A tryptophan, the second of two in a row, stands out at this site on the target, a DUF3263 domain-containing protein from Actinomycetes. The pair lies near the end of a helix, with a loop just beyond it and an arginine-rich helix nearby.

The target sequence is: MSQVMHETDRAGVLSERDAAILDFEKSWWTARVSKEQEIRDRFGLSSARYYQILNALIDRPEALEHDPLLVKRLRRLREQRHRDRSAHRLAR

The starting design, an 87-residue minibinder, is: SEEIEELIEQFEESKEKLKKALEKLKKSIKNEEEERIYKEIKDVLEYAIKEFKKIKNAPNPDVAKMRFLVQSLKEKVQFLKDFFPNR

Predicted structure:
């Protein structure tokens, strides 16, 4: 995947928000309130916007470098969910 | 109070689902990461049970907090299904 560098992005470096999003994905399940509430409190984002950002983020090489096991797992879950939705639609 | 009754039913259902998912995970813990996940989600479940009971028995129940607790348990159930699809 070719990466176009944004003015705020540096080669091999994630923004503070993007790193915090990845770190949150590793630990959100320990929260005593909902993930949606944590997303709003921590990032000021709606769920829809958060997942749009996350989906793009896990395809970036900088994210993979930051936490390879997490990113590989999130990519696998995305592919599994995509296949499950496609299989469901075809079977119905 | 109809919303409160519905939340009580949803909480009980989500609690039982999460208990079952945790029991399955406990039987198949493979490493320290999985043991930590088990312990942390179990702790969240125990907190949610105590907090939900306190709120529903209060003179003026915080319905929004009840909703968040139910949603939190549902999300933990889905997390365990996603993280451990064959368990």
């Amino acid at each position: 995947m070719s990466q176009v560098m944004h003015e705020t992005d540096r080669a091999g470096v994630l923004s503070e928000r993007d790193a915090a999003i990845l770190d949150f994905e590793k630990s959100w399940w320990t929260a005593r309130v909902s993930k949606e509430q944590e997303i709003r409190d921590r990032f000021g984002l709606s769920s829809a916007r958060y997942y749009q950002i996350l989906n793009a983020l896990i395809d970036r090489p900088e994210a993979l470098e930051h936490d390879p096991l997490l990113v590989k797992r999130l990519r696998r879950l995305r592919e599994q969910r995509h296949r499950d939705r496609s299989a469901h639609r075809l079977a119905r | 109070s109809e919303e409160i009754e519905e939340l009580i039913e949803q909480f009980e259902e989500s609690k039982e689902k999460l208990k079952k998912a945790l029991e399955k995970l406990k039987k198949s813990i493979k490493n320290e990461e999985e043991e930590r996940i088990y312990k942390e989600i179990k702790d969240v479940l125990e907190y949610a049970i105590k907090e939900f009971k306190k709120i529903k028995n209060a003179p003026n129940p915080d319905v929004a907090k009840m909703r968040f607790l139910v949603q939190s348990l549902k999300e933990k159930v889905q997390f365990l299904k996603d993280f451990f699809p064959n368990r």

All structures and binding effects described here are computed predictions, and none is measured.

The binder faces the site with its second and third helices. Every edit is to the binder, and each mutant is made from the running best and compared with it. Edits carry forward only when a mutant becomes the new running best.

We begin with p.Ile37Val in helix 2, where the isoleucine rests against target Trp29. Note that this edit leaves predicted affinity about as it is, so Ile37 stays. Valine still reaches the tryptophan, which suggests that a branched hydrophobic side chain one carbon smaller can do much the same job.

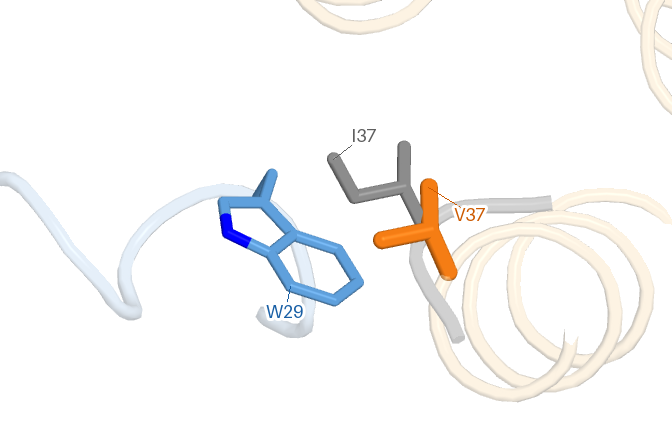
Close-up of p.Ile37Val beside target Trp29, with the old side chain in gray, the new one in orange and the target in blue. Only one of the repeated predictions is pictured each time, with dashes for its possible hydrogen bonds; a bond that most other predictions lack is treated as absent in the text.

Next comes p.Phe83Met in helix 3, where the phenylalanine lies against target Arg73. The computed change in binding is an increase, and this mutant becomes the running best. Methionine keeps the contact, although binder Asp82 loses its salt bridge to target Arg81. A flexible side chain may fit along the arginine more easily than a rigid ring.

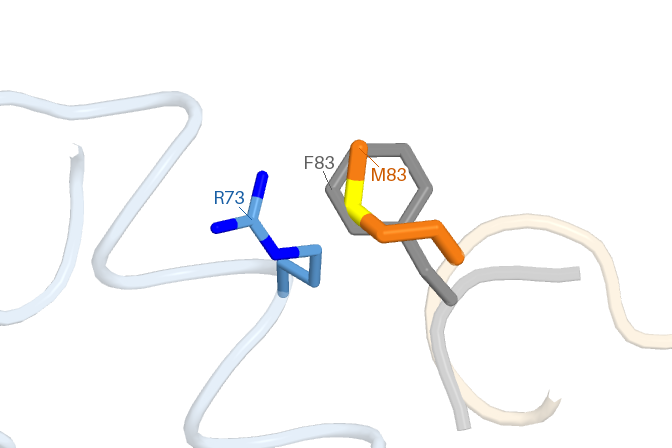
Close-up of p.Phe83Met with target Arg73.

The edit p.Tyr47Gln replaces a helix 2 tyrosine that leans on target Arg32. According to the structural model, it decreases binding, and Tyr47 is kept. Glutamine still touches the arginine. Elsewhere, binder Asp82 regains its salt bridge and binder Phe68 parts from target Gln37. An aromatic face probably offers the arginine a better surface than a small amide does.

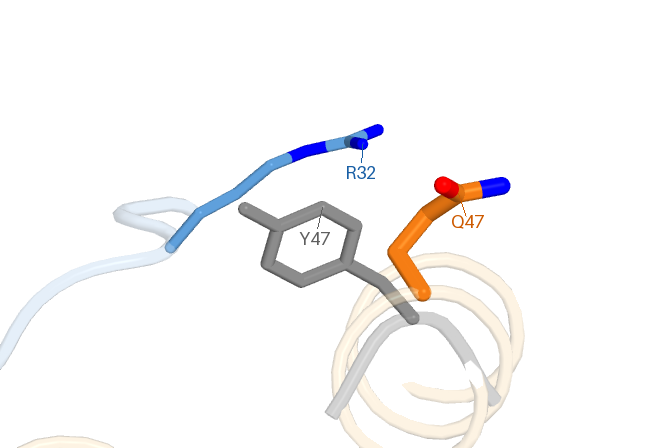
Close-up of p.Tyr47Gln with target Arg32.

Now take p.Ser72Asp with p.Phe79Tyr, both in helix 3. The serine only grazes the target loop from Ala31 to Ser34, while the phenylalanine meets target Trp28 and Trp29. Together, the edits make a binder predicted to be far inferior to the running best. It has no reliable placement on the target, so there are no new contacts to read. A charge beside the loop or a hydroxyl among the rings could be costly, but we cannot separate the two.

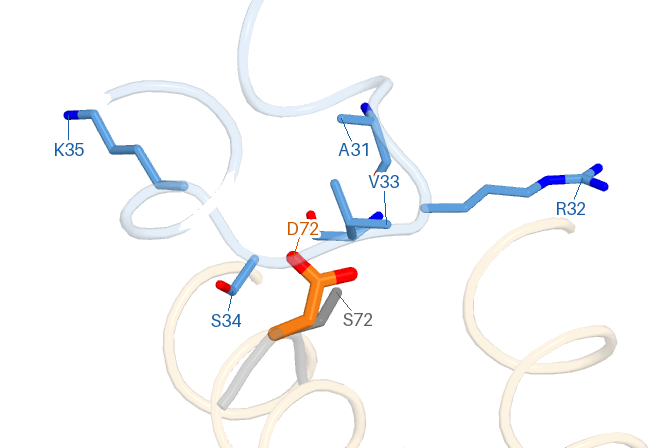
Close-up of p.Ser72Asp with target Ala31 through Lys35, the mutant laid onto the earlier design's pose.

With p.Lys76Trp we change a helix 3 lysine that lies along target Trp29 and hydrogen-bonds to the backbone of target Ala31. Note that the edit greatly weakens predicted affinity. The model finds no convincing bound arrangement, perhaps because so large a ring has no room beside the target's own tryptophans.

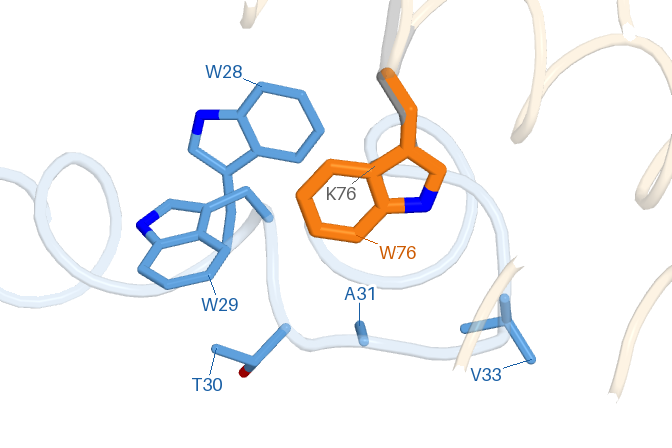
Close-up of p.Lys76Trp on the earlier design's pose, with target Trp28 through Ala31 and Val33.

Back in helix 2, p.Ile41Arg replaces another isoleucine in contact with target Trp29. The computed change in binding is a large decrease, and the binder's position becomes uncertain. Burying a charge means stripping away its water, a likely penalty in this hydrophobic patch.

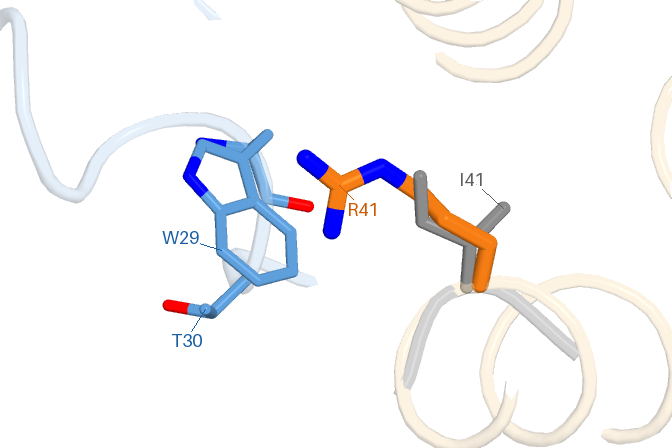
Close-up of p.Ile41Arg on the earlier design's pose, with target Trp29 and Thr30.

The next mutant pairs p.Tyr47Asn with p.Asp82Phe. The tyrosine sits against target Arg32, and the aspartate, in helix 3, against target Leu77. According to the structural model, binding falls sharply, and no dependable complex emerges. Losing the ring at binder position 47 is already unfavorable with glutamine, so it may contribute here, but the phenylalanine's share is unknown.

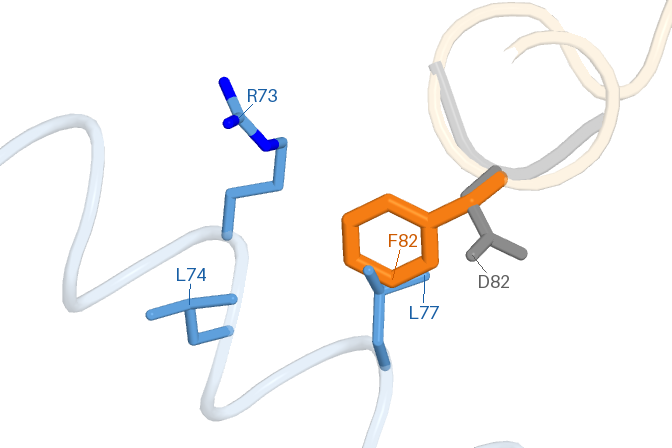
Close-up of p.Asp82Phe on the earlier design's pose, with target Arg73, Leu74 and Leu77.

Consider p.Glu40Tyr with p.Asp43Lys, both in helix 2. The glutamate touches target Trp29 and Thr30, whereas the aspartate has no consistent partner. We expect this mutant to bind far less well than the running best. The model cannot place it with confidence. Removing two acids and adding a base may suit a site bearing lysine and arginine poorly, or the tyrosine may simply be too bulky.

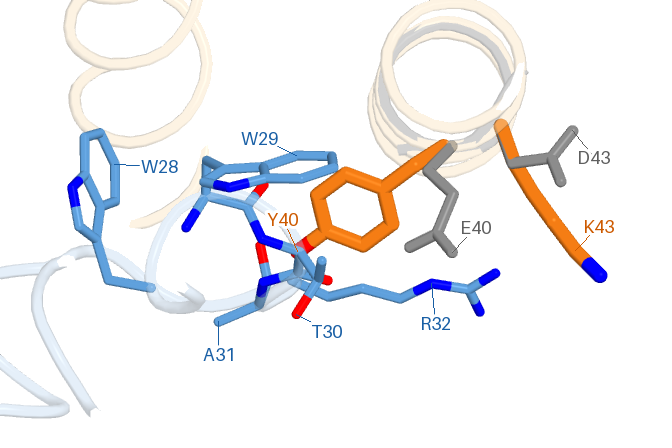
Close-up of p.Glu40Tyr and p.Asp43Lys on the earlier design's pose, with target Trp28 through Arg32.

The edit p.Ile37Ser returns to the first isoleucine we examined against target Trp29. Note that predicted affinity drops steeply, with no trustworthy docking. Compare valine, which is tolerated here: serine is smaller still and polar, and probably leaves too little hydrophobic surface against the ring.

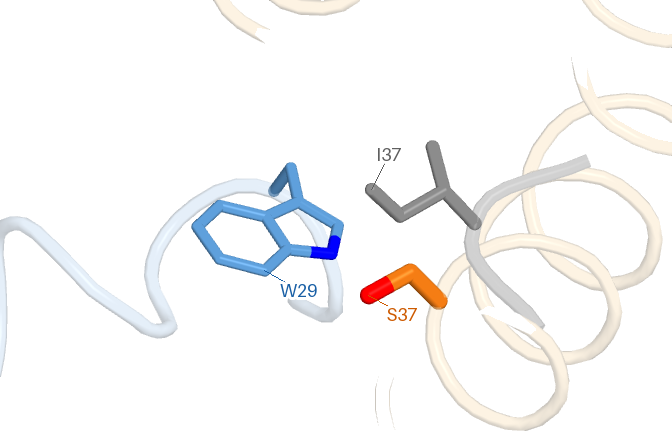
Close-up of p.Ile37Ser with target Trp29.

Now combine p.Ile41Phe and p.Phe79Glu. Both original residues contact target Trp29, and the phenylalanine also reaches target Trp28. The computed change in binding is a decrease, so neither edit is kept. The binder sits differently, with its Phe41 against target Arg73, while its Glu79 forms a salt bridge to that arginine and touches target Leu77. These contacts apparently do not repay the loss of those with the tryptophans.

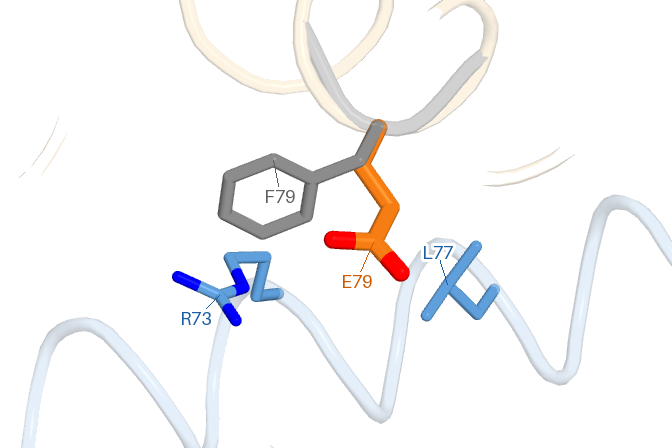
Close-up of p.Phe79Glu with target Arg73 and Leu77, the old binder laid onto the new pose.

The edits p.Glu75Asp and p.Lys76Ile alter neighbors in helix 3. The glutamate contacts target Trp28, Ser34 and Lys35, and hydrogen-bonds to the backbone of the last. The binder's lysine touches target Trp29 and bonds to the backbone of target Ala31. According to the structural model, binding increases greatly, and this mutant becomes the running best.

Binder Asp75 keeps only target Trp28, while binder Ile76 meets both tryptophans. Binder Glu33 gains a salt bridge to target Lys26, and binder Glu40 trades its packing against target Trp29 for a hydrogen bond. Binder Phe68 and Phe79 lose contact with target Gln37 and Trp28, respectively. A compact hydrophobic group against both rings plausibly outweighs the lost backbone bonds, though this mutant alone cannot credit either edit.

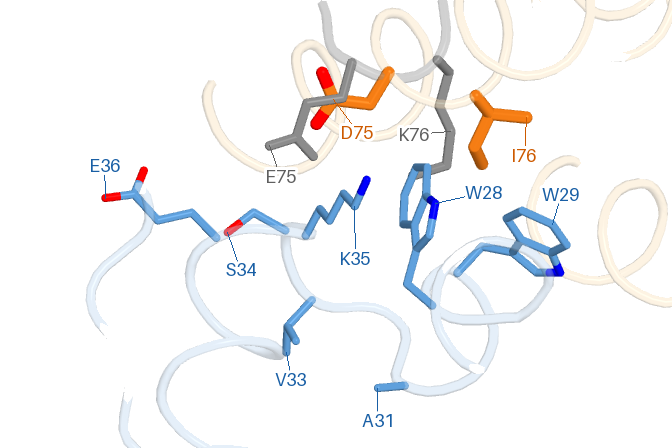
Close-up of p.Glu75Asp and p.Lys76Ile with target Trp28, Trp29, Ala31 and Val33 through Glu36.

Next is p.Ser72Tyr, at a serine that just brushes target Val33 and Ser34. The edit makes a binder predicted to be superior to the running best, and it carries forward. Tyrosine contacts target Trp28, Trp29 and Arg32, and hydrogen-bonds to the backbone of target Trp29. It seems to fill unused space with a ring that can also anchor itself through a hydroxyl. The gain comes even though binder Glu33 approaches the like-charged target Asp67 and binder Met83 loses a contact with target Leu70.

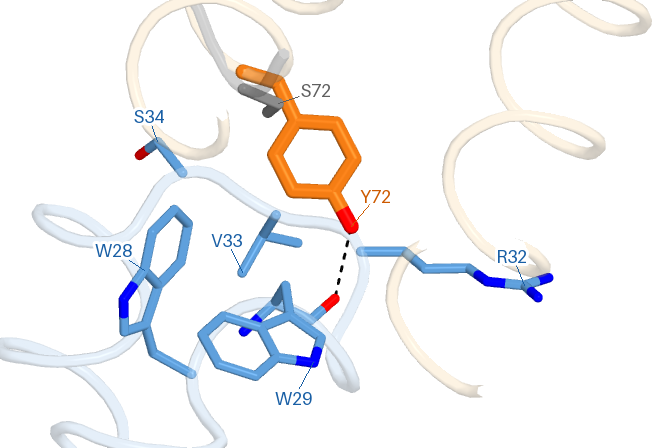
Close-up of p.Ser72Tyr with target Trp28, Trp29 and Arg32 through Ser34.

The edit p.Asp43Asn neutralizes an aspartate that now lies just within reach of target Arg32. Note that it weakens predicted affinity, so Asp43 stays. Asparagine makes the same marginal contact, and binder Met83 regains target Leu70. The contacts do not explain the decline, although a longer-range attraction to the arginine may be lost.

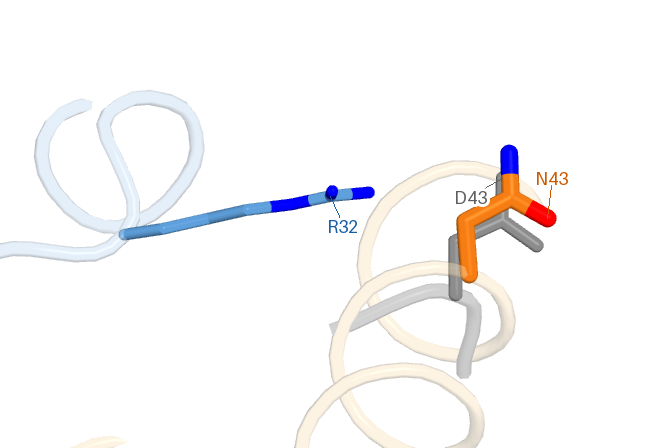
Close-up of p.Asp43Asn with target Arg32.

Take p.Arg36Ser together with p.Asp82Leu. The arginine, in helix 2, hydrogen-bonds to the backbone of target Lys26. The aspartate touches target Leu77 and has a backbone hydrogen bond to target Arg73. The computed change in binding is a large decrease. The binder shifts, its Ser36 finds no steady partner, and its Glu33 leaves both target Lys26 and Asp67. Binder Leu82 keeps the backbone bond but lies against target Arg73 instead of Leu77. The long arginine may help tether helix 2, but either edit could cause the shift.

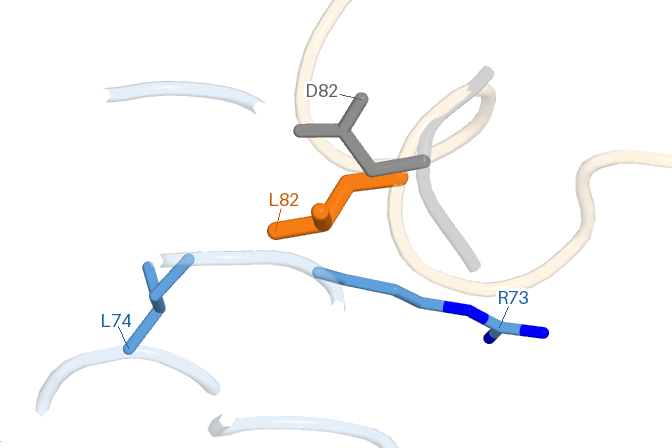
Close-up of p.Asp82Leu with target Arg73 and Leu74, the old binder laid onto the new pose.

With p.Ile76Lys, the original lysine replaces the isoleucine that contacts target Trp28 and Trp29. According to the structural model, binding decreases greatly, and no well-defined complex remains. This single edit shows that isoleucine matters in the running best, probably through hydrophobic packing. Lysine does allow a complex in earlier designs, so its cost may depend partly on binder Tyr72 and Asp75 beside it.

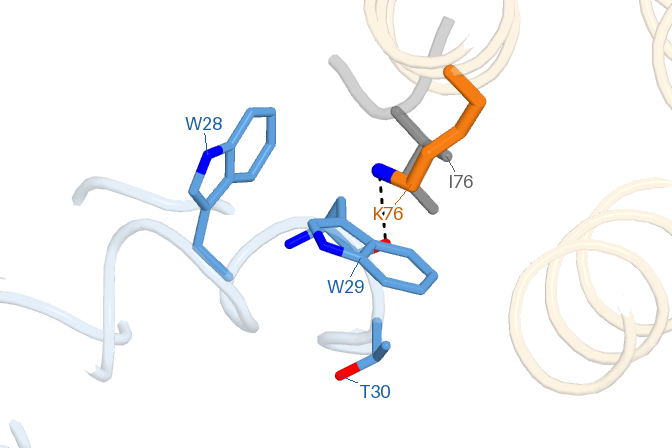
Close-up of p.Ile76Lys with target Trp28, Trp29 and Thr30.

Another mutant joins p.Glu40Val to p.Phe68Asp. The glutamate hydrogen-bonds to target Trp29 and touches target Thr30, while the phenylalanine, in helix 3, covers target Val33 and Ser34. In predicted binding, this mutant is far inferior to the running best. It adopts a different pose, with binder Val40 against both tryptophans and binder Asp68 making no lasting contact. Losing the hydrogen bond, the cover over the loop, or both may unseat the earlier arrangement.

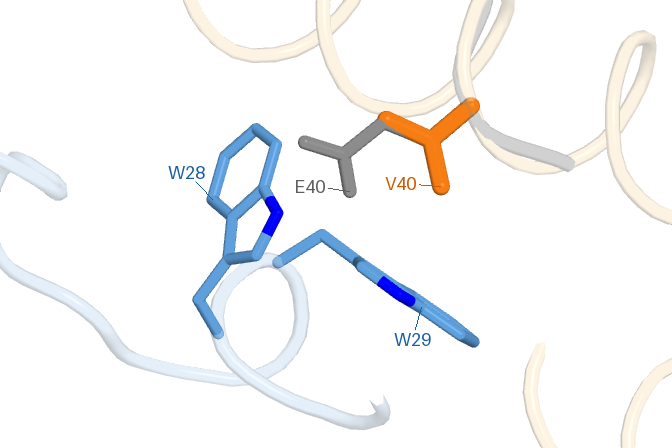
Close-up of p.Glu40Val with target Trp28 and Trp29, the old binder laid onto the new pose.

The best design overall carries p.Ser72Tyr, p.Glu75Asp, p.Lys76Ile and p.Phe83Met. It is predicted to bind far better than the start, and its interface is modelled with confidence.

Its sequence is: SEEIEELIEQFEESKEKLKKALEKLKKSIKNEEEERIYKEIKDVLEYAIKEFKKIKNAPNPDVAKMRFLVQYLKDIVQFLKDMFPNR

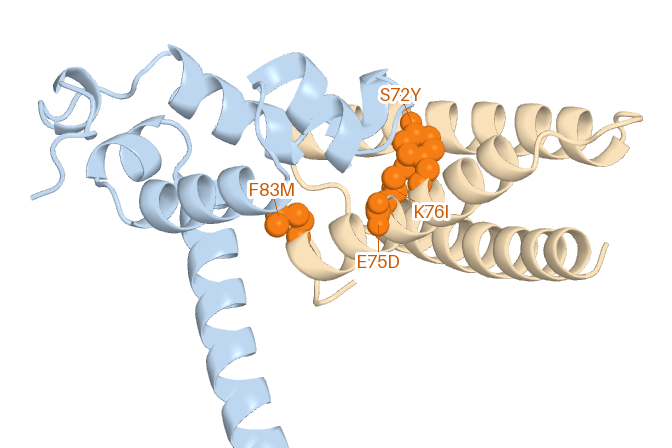
The whole final complex, with the target in pale blue, the binder in pale orange and the side chains that differ from the start as orange spheres.

What does this target want? Above all, the predictions favor a close hydrophobic fit around target Trp29 and Trp28. The binder supplies it with isoleucine or valine at 37, isoleucine at 41 and 76, valine at 44 and phenylalanine at 79. Its Tyr72 adds packing and a hydrogen bond to the target backbone, while its Asp75 is favored only as tested, alongside Ile76.

Around that core, the predictions favor a binder with an aromatic residue at 47 and an acid at 43 near target Arg32, and methionine at 83 against target Arg73. They also support keeping binder Arg36, Glu40, Phe68 and Asp82, though that evidence, like the evidence for Phe79, comes from paired edits. They argue against a small polar residue at binder position 37, a positive charge at 41, and either lysine or the bulk of tryptophan at 76.